Designing a minibinder against autophagy-related protein 8B

One arginine stood out on the surface of this plant protein: in the starting model, a helix, a loop and the tail of an 81-residue minibinder all reached for it.

Target, autophagy-related protein 8B: MAKSSFKLDHTLERRQAEANRIREKYSDRIPVIVEKAERSDIPDIDKKKYLVPADLTVGQFVYVVRKRIKLSPEKAIFIFVKNTLPPTAALMSAIYEENKDEDGFLYMTYSGENTFGLL

Starting binder: MSELEIRIARLDKIVEIILKSDNMEEEAKKVVKKLSSADIKIMLYLLEKKAKKDKKRKKRIEELYQKLRENLLLQEFDDND

The predicted pose of the binder on its target:
């Protein structure tokens, strides 16, 4: 059960239109919605809508999200796609093609806890 | 000059303009929105070379490298993009 704040705030039609527009403008990049898991005390990210290079690995993506939220080096971060941890060596383009939403965005949730199945 | 040499020279000029700017973060965000990922990667390469040659500006050059890379790897966008 997904509780995306972005989906709650925007109609499917508007989300589809935006994803289509941004993909036309930046065809070499992947549109991602990044949201914090509701119960986690990890720092918030300031924006939800991002583009990442198609050839970025999941591991590199985790690193840059960690830097963006200024997470202390000793704190863990976990980033989920559809409640599953994606392989760190996978390309974001591969994750996108397999997991993109019907609106054209890839939805990813980050948390300080590996709470798979307890969302 | 070859097309590639012309392209690199233009990107180098842009890099130098940004290094002289008052707000490298804002300039990095602007170029990531305007240039292809391939061009940004060329700019990153140019910055690496400059940092090895220019000890006086090394810290500032490395700072721009990080800002440009971070904005490329996780680029914000809004309704106007």
């Amino acid at each position: 059960m997904a509780k995306s704040s972005f989906k709650l705030d925007h109609t499917l039609e508007r989300r589809q239109a935006e994803a289509n527009r941004i993909r036309e403008k930046y065809s070499d990049r992947i549109p991602v919605i990044v949201e914090k898991a509701e119960r986690s005390d990890i720092p918030d990210i300031d924006k939800k809508k991002y583009l990442v290079p198609a050839d970025l690995t999941v591991g590199q993506f985790v690193y840059v999200v960690r830097k963006r939220i200024k997470l202390s080096p000793e704190k863990a971060i976990f980033i989920f796609v559809k409640n599953t941890l994606p392989p760190t060596a996978a390309l974001m383009s591969a994750i996108y093609e397999e997991n993109k939403d019907e609106d054209g965005f890839l939805y990813m949730t980050y948390s300080g806890e590996n709470t798979f199945g307890l969302l | 000059m070859s097309e590639l040499e012309i392209r690199i020279a233009r990107l180098d000029k842009i890099v130098e303009i940004i290094l002289k700017s008052d707000n490298m973060e804002e300039e990095a965000k602007k170029v990531v929105k305007k240039l292809s990922s391939a061009d940004i990667k060329i700019m990153l390469y140019l910055l690496e070379k400059k940092a090895k040659k220019d000890k006086k500006r090394k810290k500032r050059i490395e700072e721009l490298y990080q800002k440009l890379r971070e904005n490329l790897l996780l680029q914000e966008f809004d309704d106007n993009d």

The structures here, like every effect on binding, came from computation rather than experiment.

That arginine was the target's Arg29. Nearby, the binder's Leu73 and Leu74 lay against a greasy patch around the target's Val64, while binder Phe77 sat in a pocket lined by the target's Ile22, Leu51 and Phe105. Each step changed the working design, meaning the best binder so far.

1. With Q75R/D79E, the binder was expected to bind far less tightly, and it could not be placed reliably. Binder Gln75 had hydrogen-bonded to the target's Arg29, and binder Asp79 had paired with the target's Lys49. A second arginine beside Arg29 might be repelled, but the two changes could not be separated.

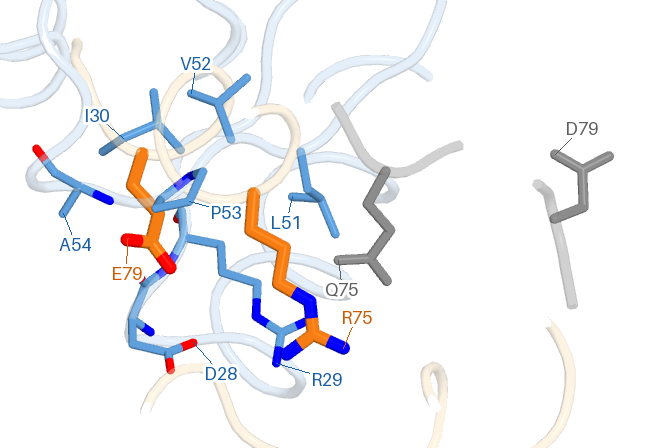
Q75R/D79E laid onto the earlier pose near target Arg29 and Leu51, with old side chains gray, new ones orange and target residues blue. The close-ups each come from a single predicted structure, whose polar contacts are dashed; a bond that most other predictions lack is treated as absent in the text.

2. The predicted effect of K33Y/L72I/Q75E was strongly negative, and the binder's position became uncertain. Its Lys33 had bonded to the target's Tyr26 through the backbone, Leu72 had only grazed the target, and Gln75 had met target Arg29 and Leu51. No single change could be blamed.

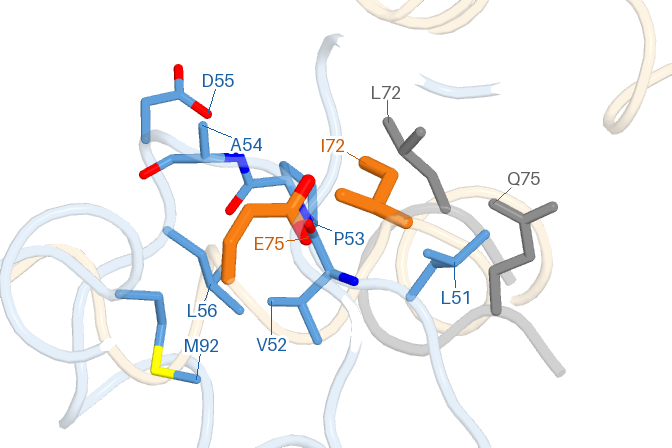
Q75E and L72I laid onto the earlier pose near target Leu51, Pro53 and Leu56.

3. Carrying L72I/F77A, the binder was probably much weaker than the working design, with no dependable docking. Alanine could hardly fill the pocket that binder Phe77 had occupied, though the change at 72 clouded that explanation.

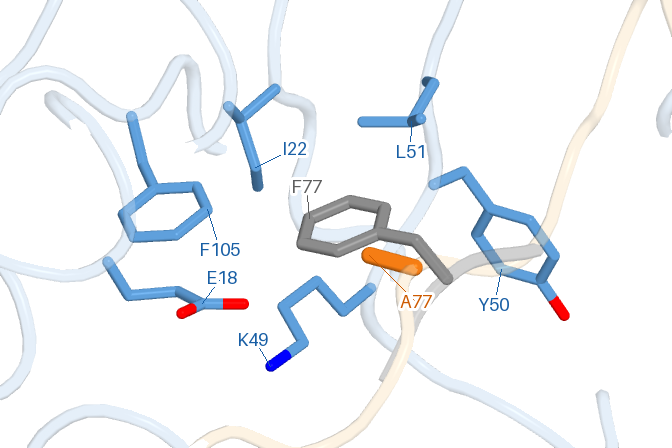
F77A beside target Ile22, Leu51 and Phe105.

4. The L72I variant was predicted to engage the target far less strongly, again without a settled placement. This change alone could therefore account for steps 2 and 3. Binder Leu72's faint contact with target Leu51 and Pro53 explained little; perhaps isoleucine, branched close to the backbone, suited the helix poorly.

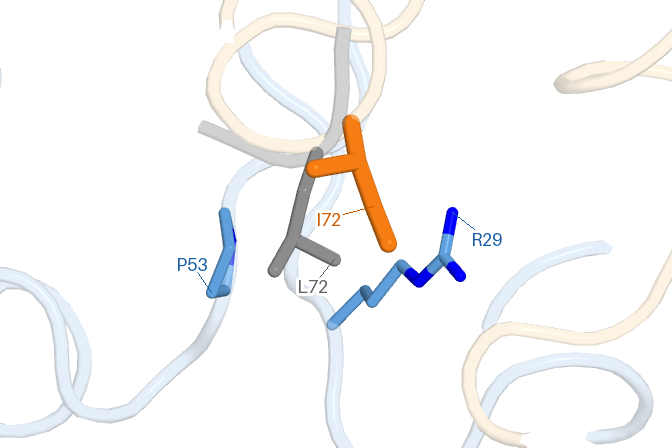
L72I beside target Arg29 and Pro53.

5. In the model, L73E/F77I performed far worse than the working design and found no convincing fit. Binder Leu73 had covered the target's Pro53, Leu56 and Val64, an unwelcoming place for a charge. The loss of the ring at binder position 77 may also have mattered.

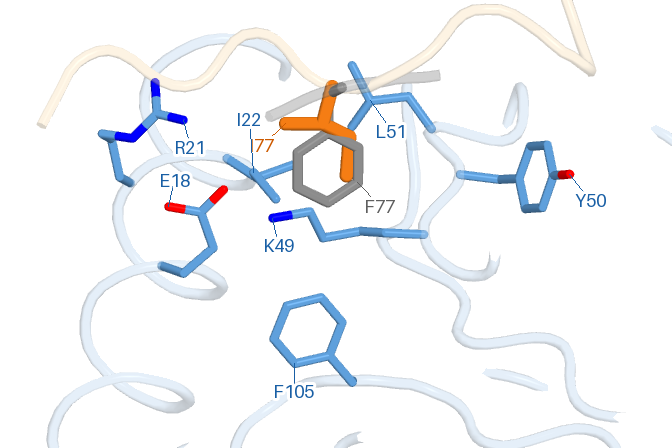
F77I beside target Ile22, Tyr50, Leu51 and Phe105.

6. For L72A, the computed verdict was favorable, and this became the working design. Binder Ala72 merely brushed the target's Pro53, and binder Ser37 lost a hydrogen bond to target Arg29, so contacts did not explain the gain. A small, helix-friendly residue may simply have fitted more easily.

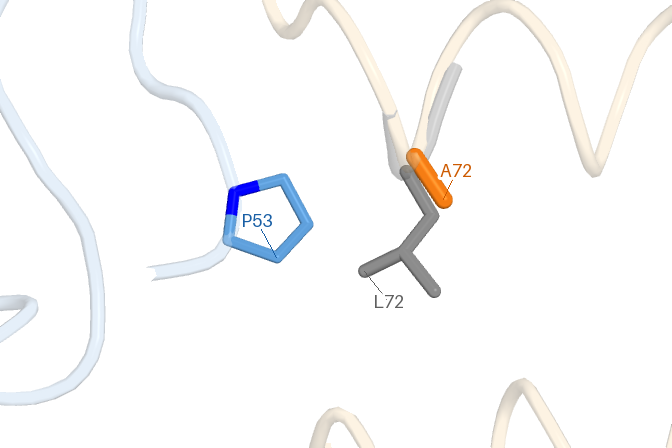
L72A beside target Pro53.

7. With Q75K/E76Q/D81P, binding was expected to be much weaker, and no trustworthy complex emerged. The changes put a positive charge near the target's Arg29, neutralized the partner of its Arg68, and altered a terminal residue whose backbone had bonded to its Arg21 and Lys25. Their separate costs were unknown.

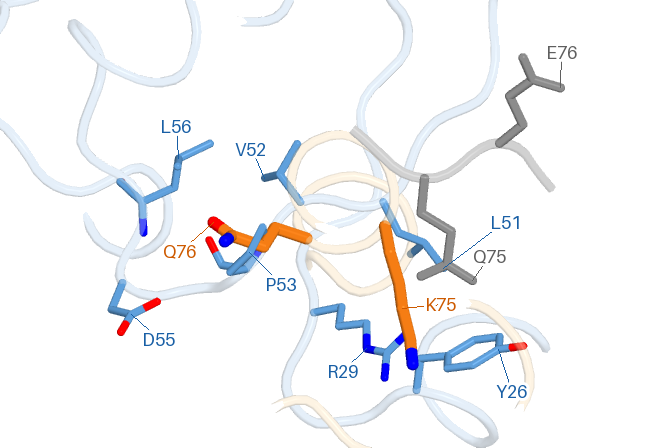
E76Q and Q75K laid onto the earlier pose near target Tyr26, Arg29 and Leu51.

8. The computed effect of F77D was sharply negative. Binder Asp77 formed salt bridges with the target's Arg21 and Lys49, but sat near the like-charged Glu18 and gave up the ring's contacts with Tyr50, Leu51 and Phe105. The binder's tail also lost backbone bonds to target Arg21 and Lys25. Charge pairs apparently could not replace a filled hydrophobic pocket.

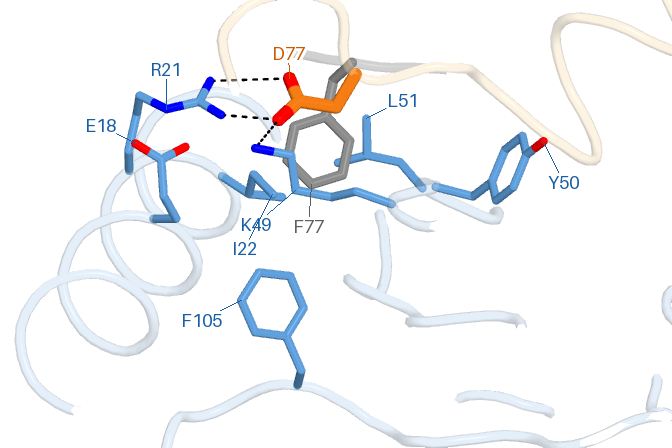
F77D among target Glu18, Arg21, Lys49 and Phe105.

9. Carrying E70D/E76P, the binder was predicted to be much stronger, and both changes were kept. Binder Asp70 preserved the salt bridge to the target's Lys67. Pro76 stayed against the target's Tyr50, losing a salt bridge to Arg68 but also an unfavorable approach to Asp46. Binder Phe77 gained a backbone-to-backbone bond with target Lys49. Proline may have steadied the tail, though neither change was tested alone.

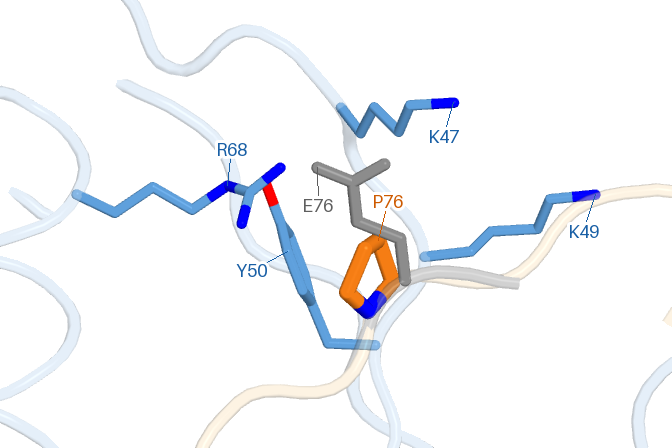
E76P beside target Lys47, Lys49, Tyr50 and Arg68.

10. The Q75R variant engaged the target far less strongly in the model. Binder Arg75 kept its backbone bond to the target's Leu51 but lost the hydrogen bond to Arg29. Binder Val32, Lys33 and Leu35 also lost their backbone bonds to target Arg29 and Tyr26, suggesting that the glutamine helped organize this whole corner.

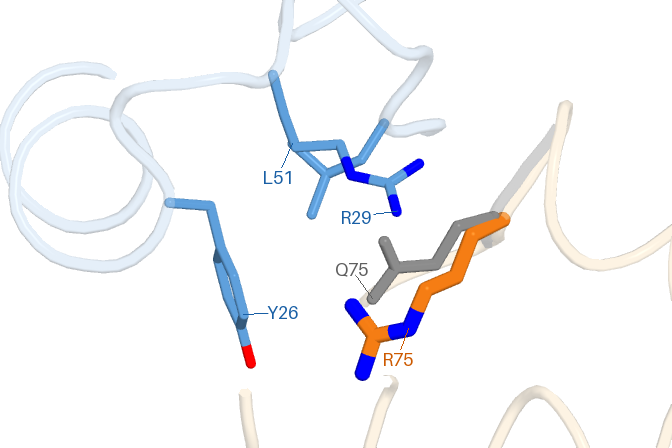
Q75R beside target Tyr26, Arg29 and Leu51.

11. Against the target, L35F/Q75H/P76R was predicted to perform far worse, with the binder's location left in doubt. Binder Leu35 and Gln75 had both bonded to the target's Arg29, and Pro76 had rested on its Tyr50. An arginine at 76 might clash with the basic residues nearby, but that was only one possible cause.

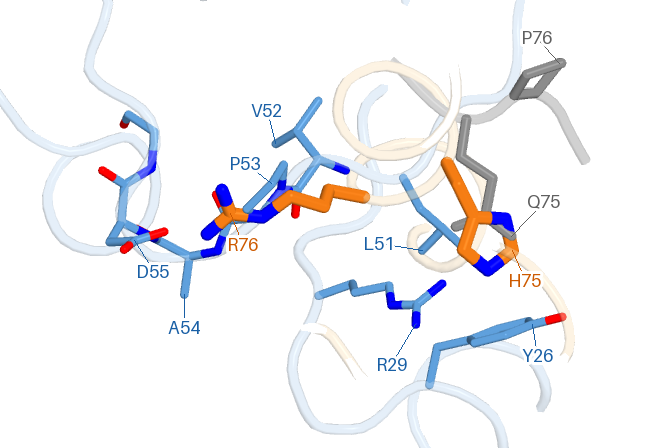
P76R and Q75H laid onto the earlier pose near target Tyr26, Arg29 and Leu51.

12. Looking at Y45L/E48D/L73F, the predicted verdict was favorable, and all three were carried forward. Binder positions 45 and 48 made no lasting target contact before or after. Phe73 kept the target's Leu56 and Val64 but let go of Pro53. A broader ring plausibly suited this greasy patch, although the gain belonged to the trio.

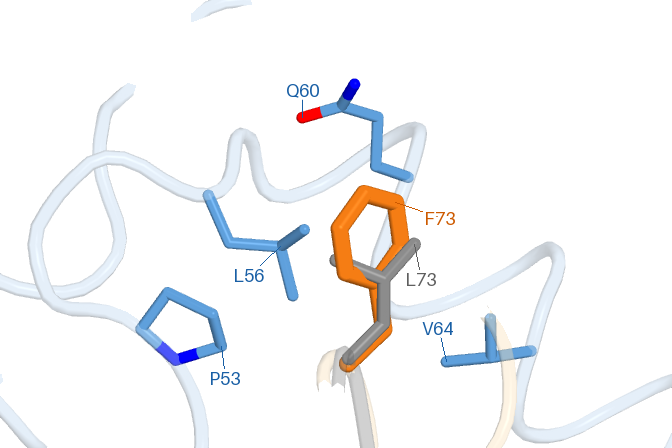
L73F beside target Pro53, Leu56 and Val64.

13. With K41F/Q66M, the binder was expected to hold much less tightly. Binder Phe41 traded a salt bridge with the target's Asp55 for contact with Gln60 and Tyr63, while position 66 lost a faint touch on target Lys67. Binder Leu45 and Asp48 also reached target Tyr63, but backbone bonds to Asp28 and Arg29 vanished. The binder seemed to have shifted away from a better arrangement.

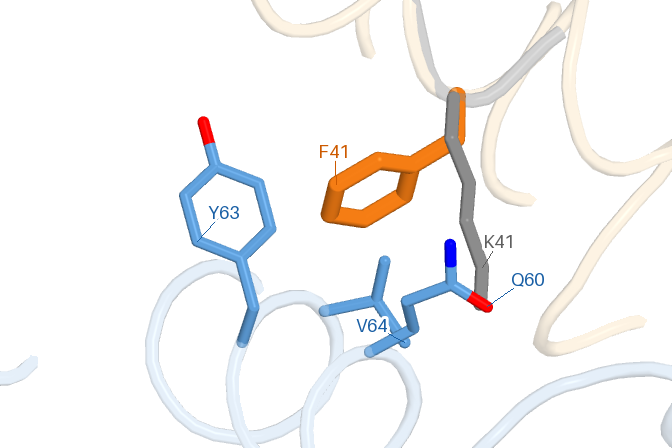
K41F beside target Gln60, Tyr63 and Val64, with the old binder laid onto the new pose.

14. The predicted effect of Q75R, now on the updated working design, was strongly negative. Binder Arg75 hydrogen-bonded to the target's Tyr26 and stayed against Leu51, but faced Arg29 as a like charge instead of bonding to it. As in step 10, losing that partnership appeared costly.

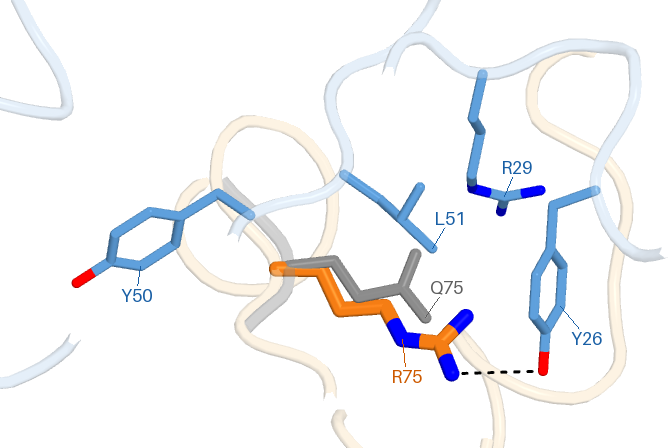
Q75R among target Tyr26, Arg29, Tyr50 and Leu51.

15. Carrying D70V/F77D/D79I, the binder was probably far weaker, and the model could not seat it with confidence. The changes removed the acidic partners of the target's Lys67 and Lys49 and repeated the pocket substitution that had fared badly alone in step 8.

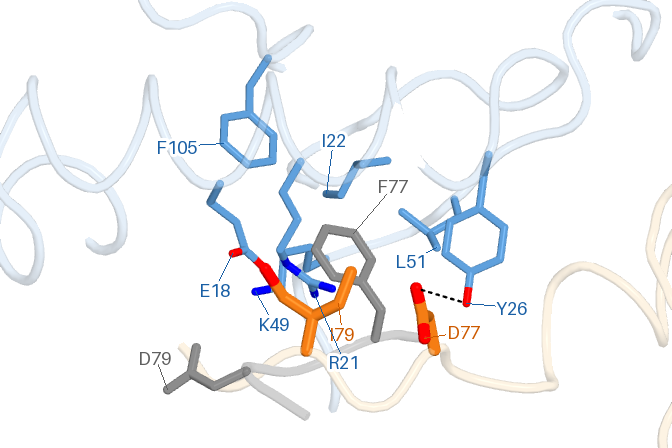
F77D and D79I near target Glu18, Ile22, Lys49 and Phe105.

16. The S37N/R69E/D81W variant was computed to engage the target far less strongly. Binder Asn37 kept hydrogen bonds to the target's Asp28 and Arg29, Glu69 removed a like-charge encounter with its Lys67, and Trp81 spread over its Phe6, His10, Arg14 and Arg15. These contacts looked helpful and did not explain the loss.

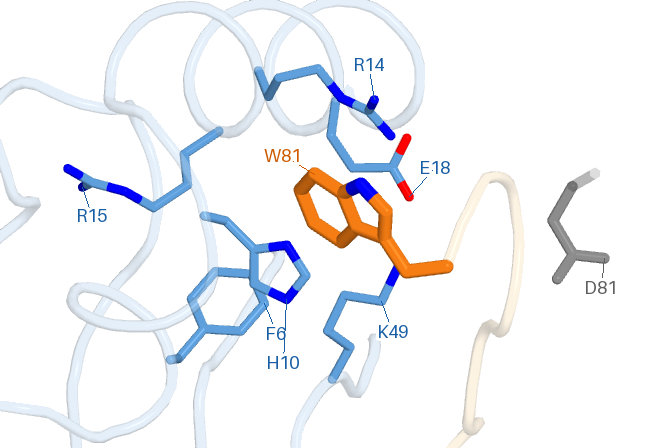
D81W beside target Phe6, His10, Arg14 and Arg15, with the old binder laid onto the new pose.

The best design overall came from step 12 and carried Y45L/E48D/E70D/L72A/L73F/E76P. It had a confidently modelled interface and was predicted to bind far better than the start.

Final binder: MSELEIRIARLDKIVEIILKSDNMEEEAKKVVKKLSSADIKIMLLLLDKKAKKDKKRKKRIEELYQKLRDNAFLQPFDDND

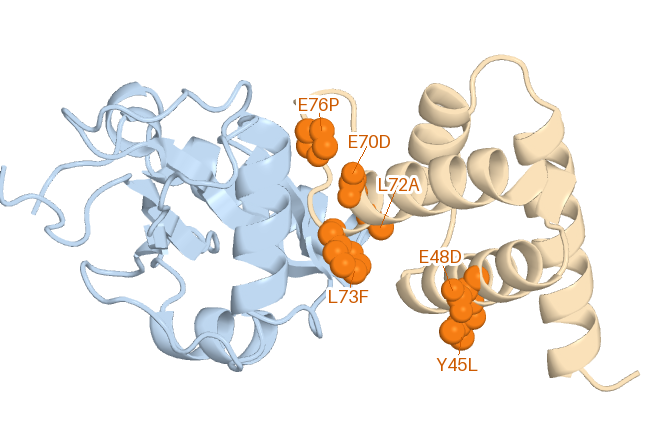
The final complex, with the target pale blue, the binder pale orange and side chains that differ from the start as orange spheres.

For this target, the predictions favored hydrophobic anchors joined by a stretch that paired backbones with the target's Lys49 and Leu51. Binder Phe77 filled the pocket by target Ile22 and Phe105, while Phe73 and the unchanged Leu74 covered the patch around target Val64. Between them, the preference was for neutral, hydrogen-bonding glutamine at 75, facing target Arg29, and alanine served best at 72. Proline at 76 and aspartate at 70 were favored as a pair.

Around that core, the best model retained binder Lys41 against target Asp55, acids at 70 and 79 against target Lys67 and Lys49, and bonds from binder positions 32, 33, 35 and 37 to the target's Tyr26, Asp28 and Arg29. The predictions argued against isoleucine at 72, arginine at 75 and aspartate at 77, and against assuming that extra contacts meant a better binder.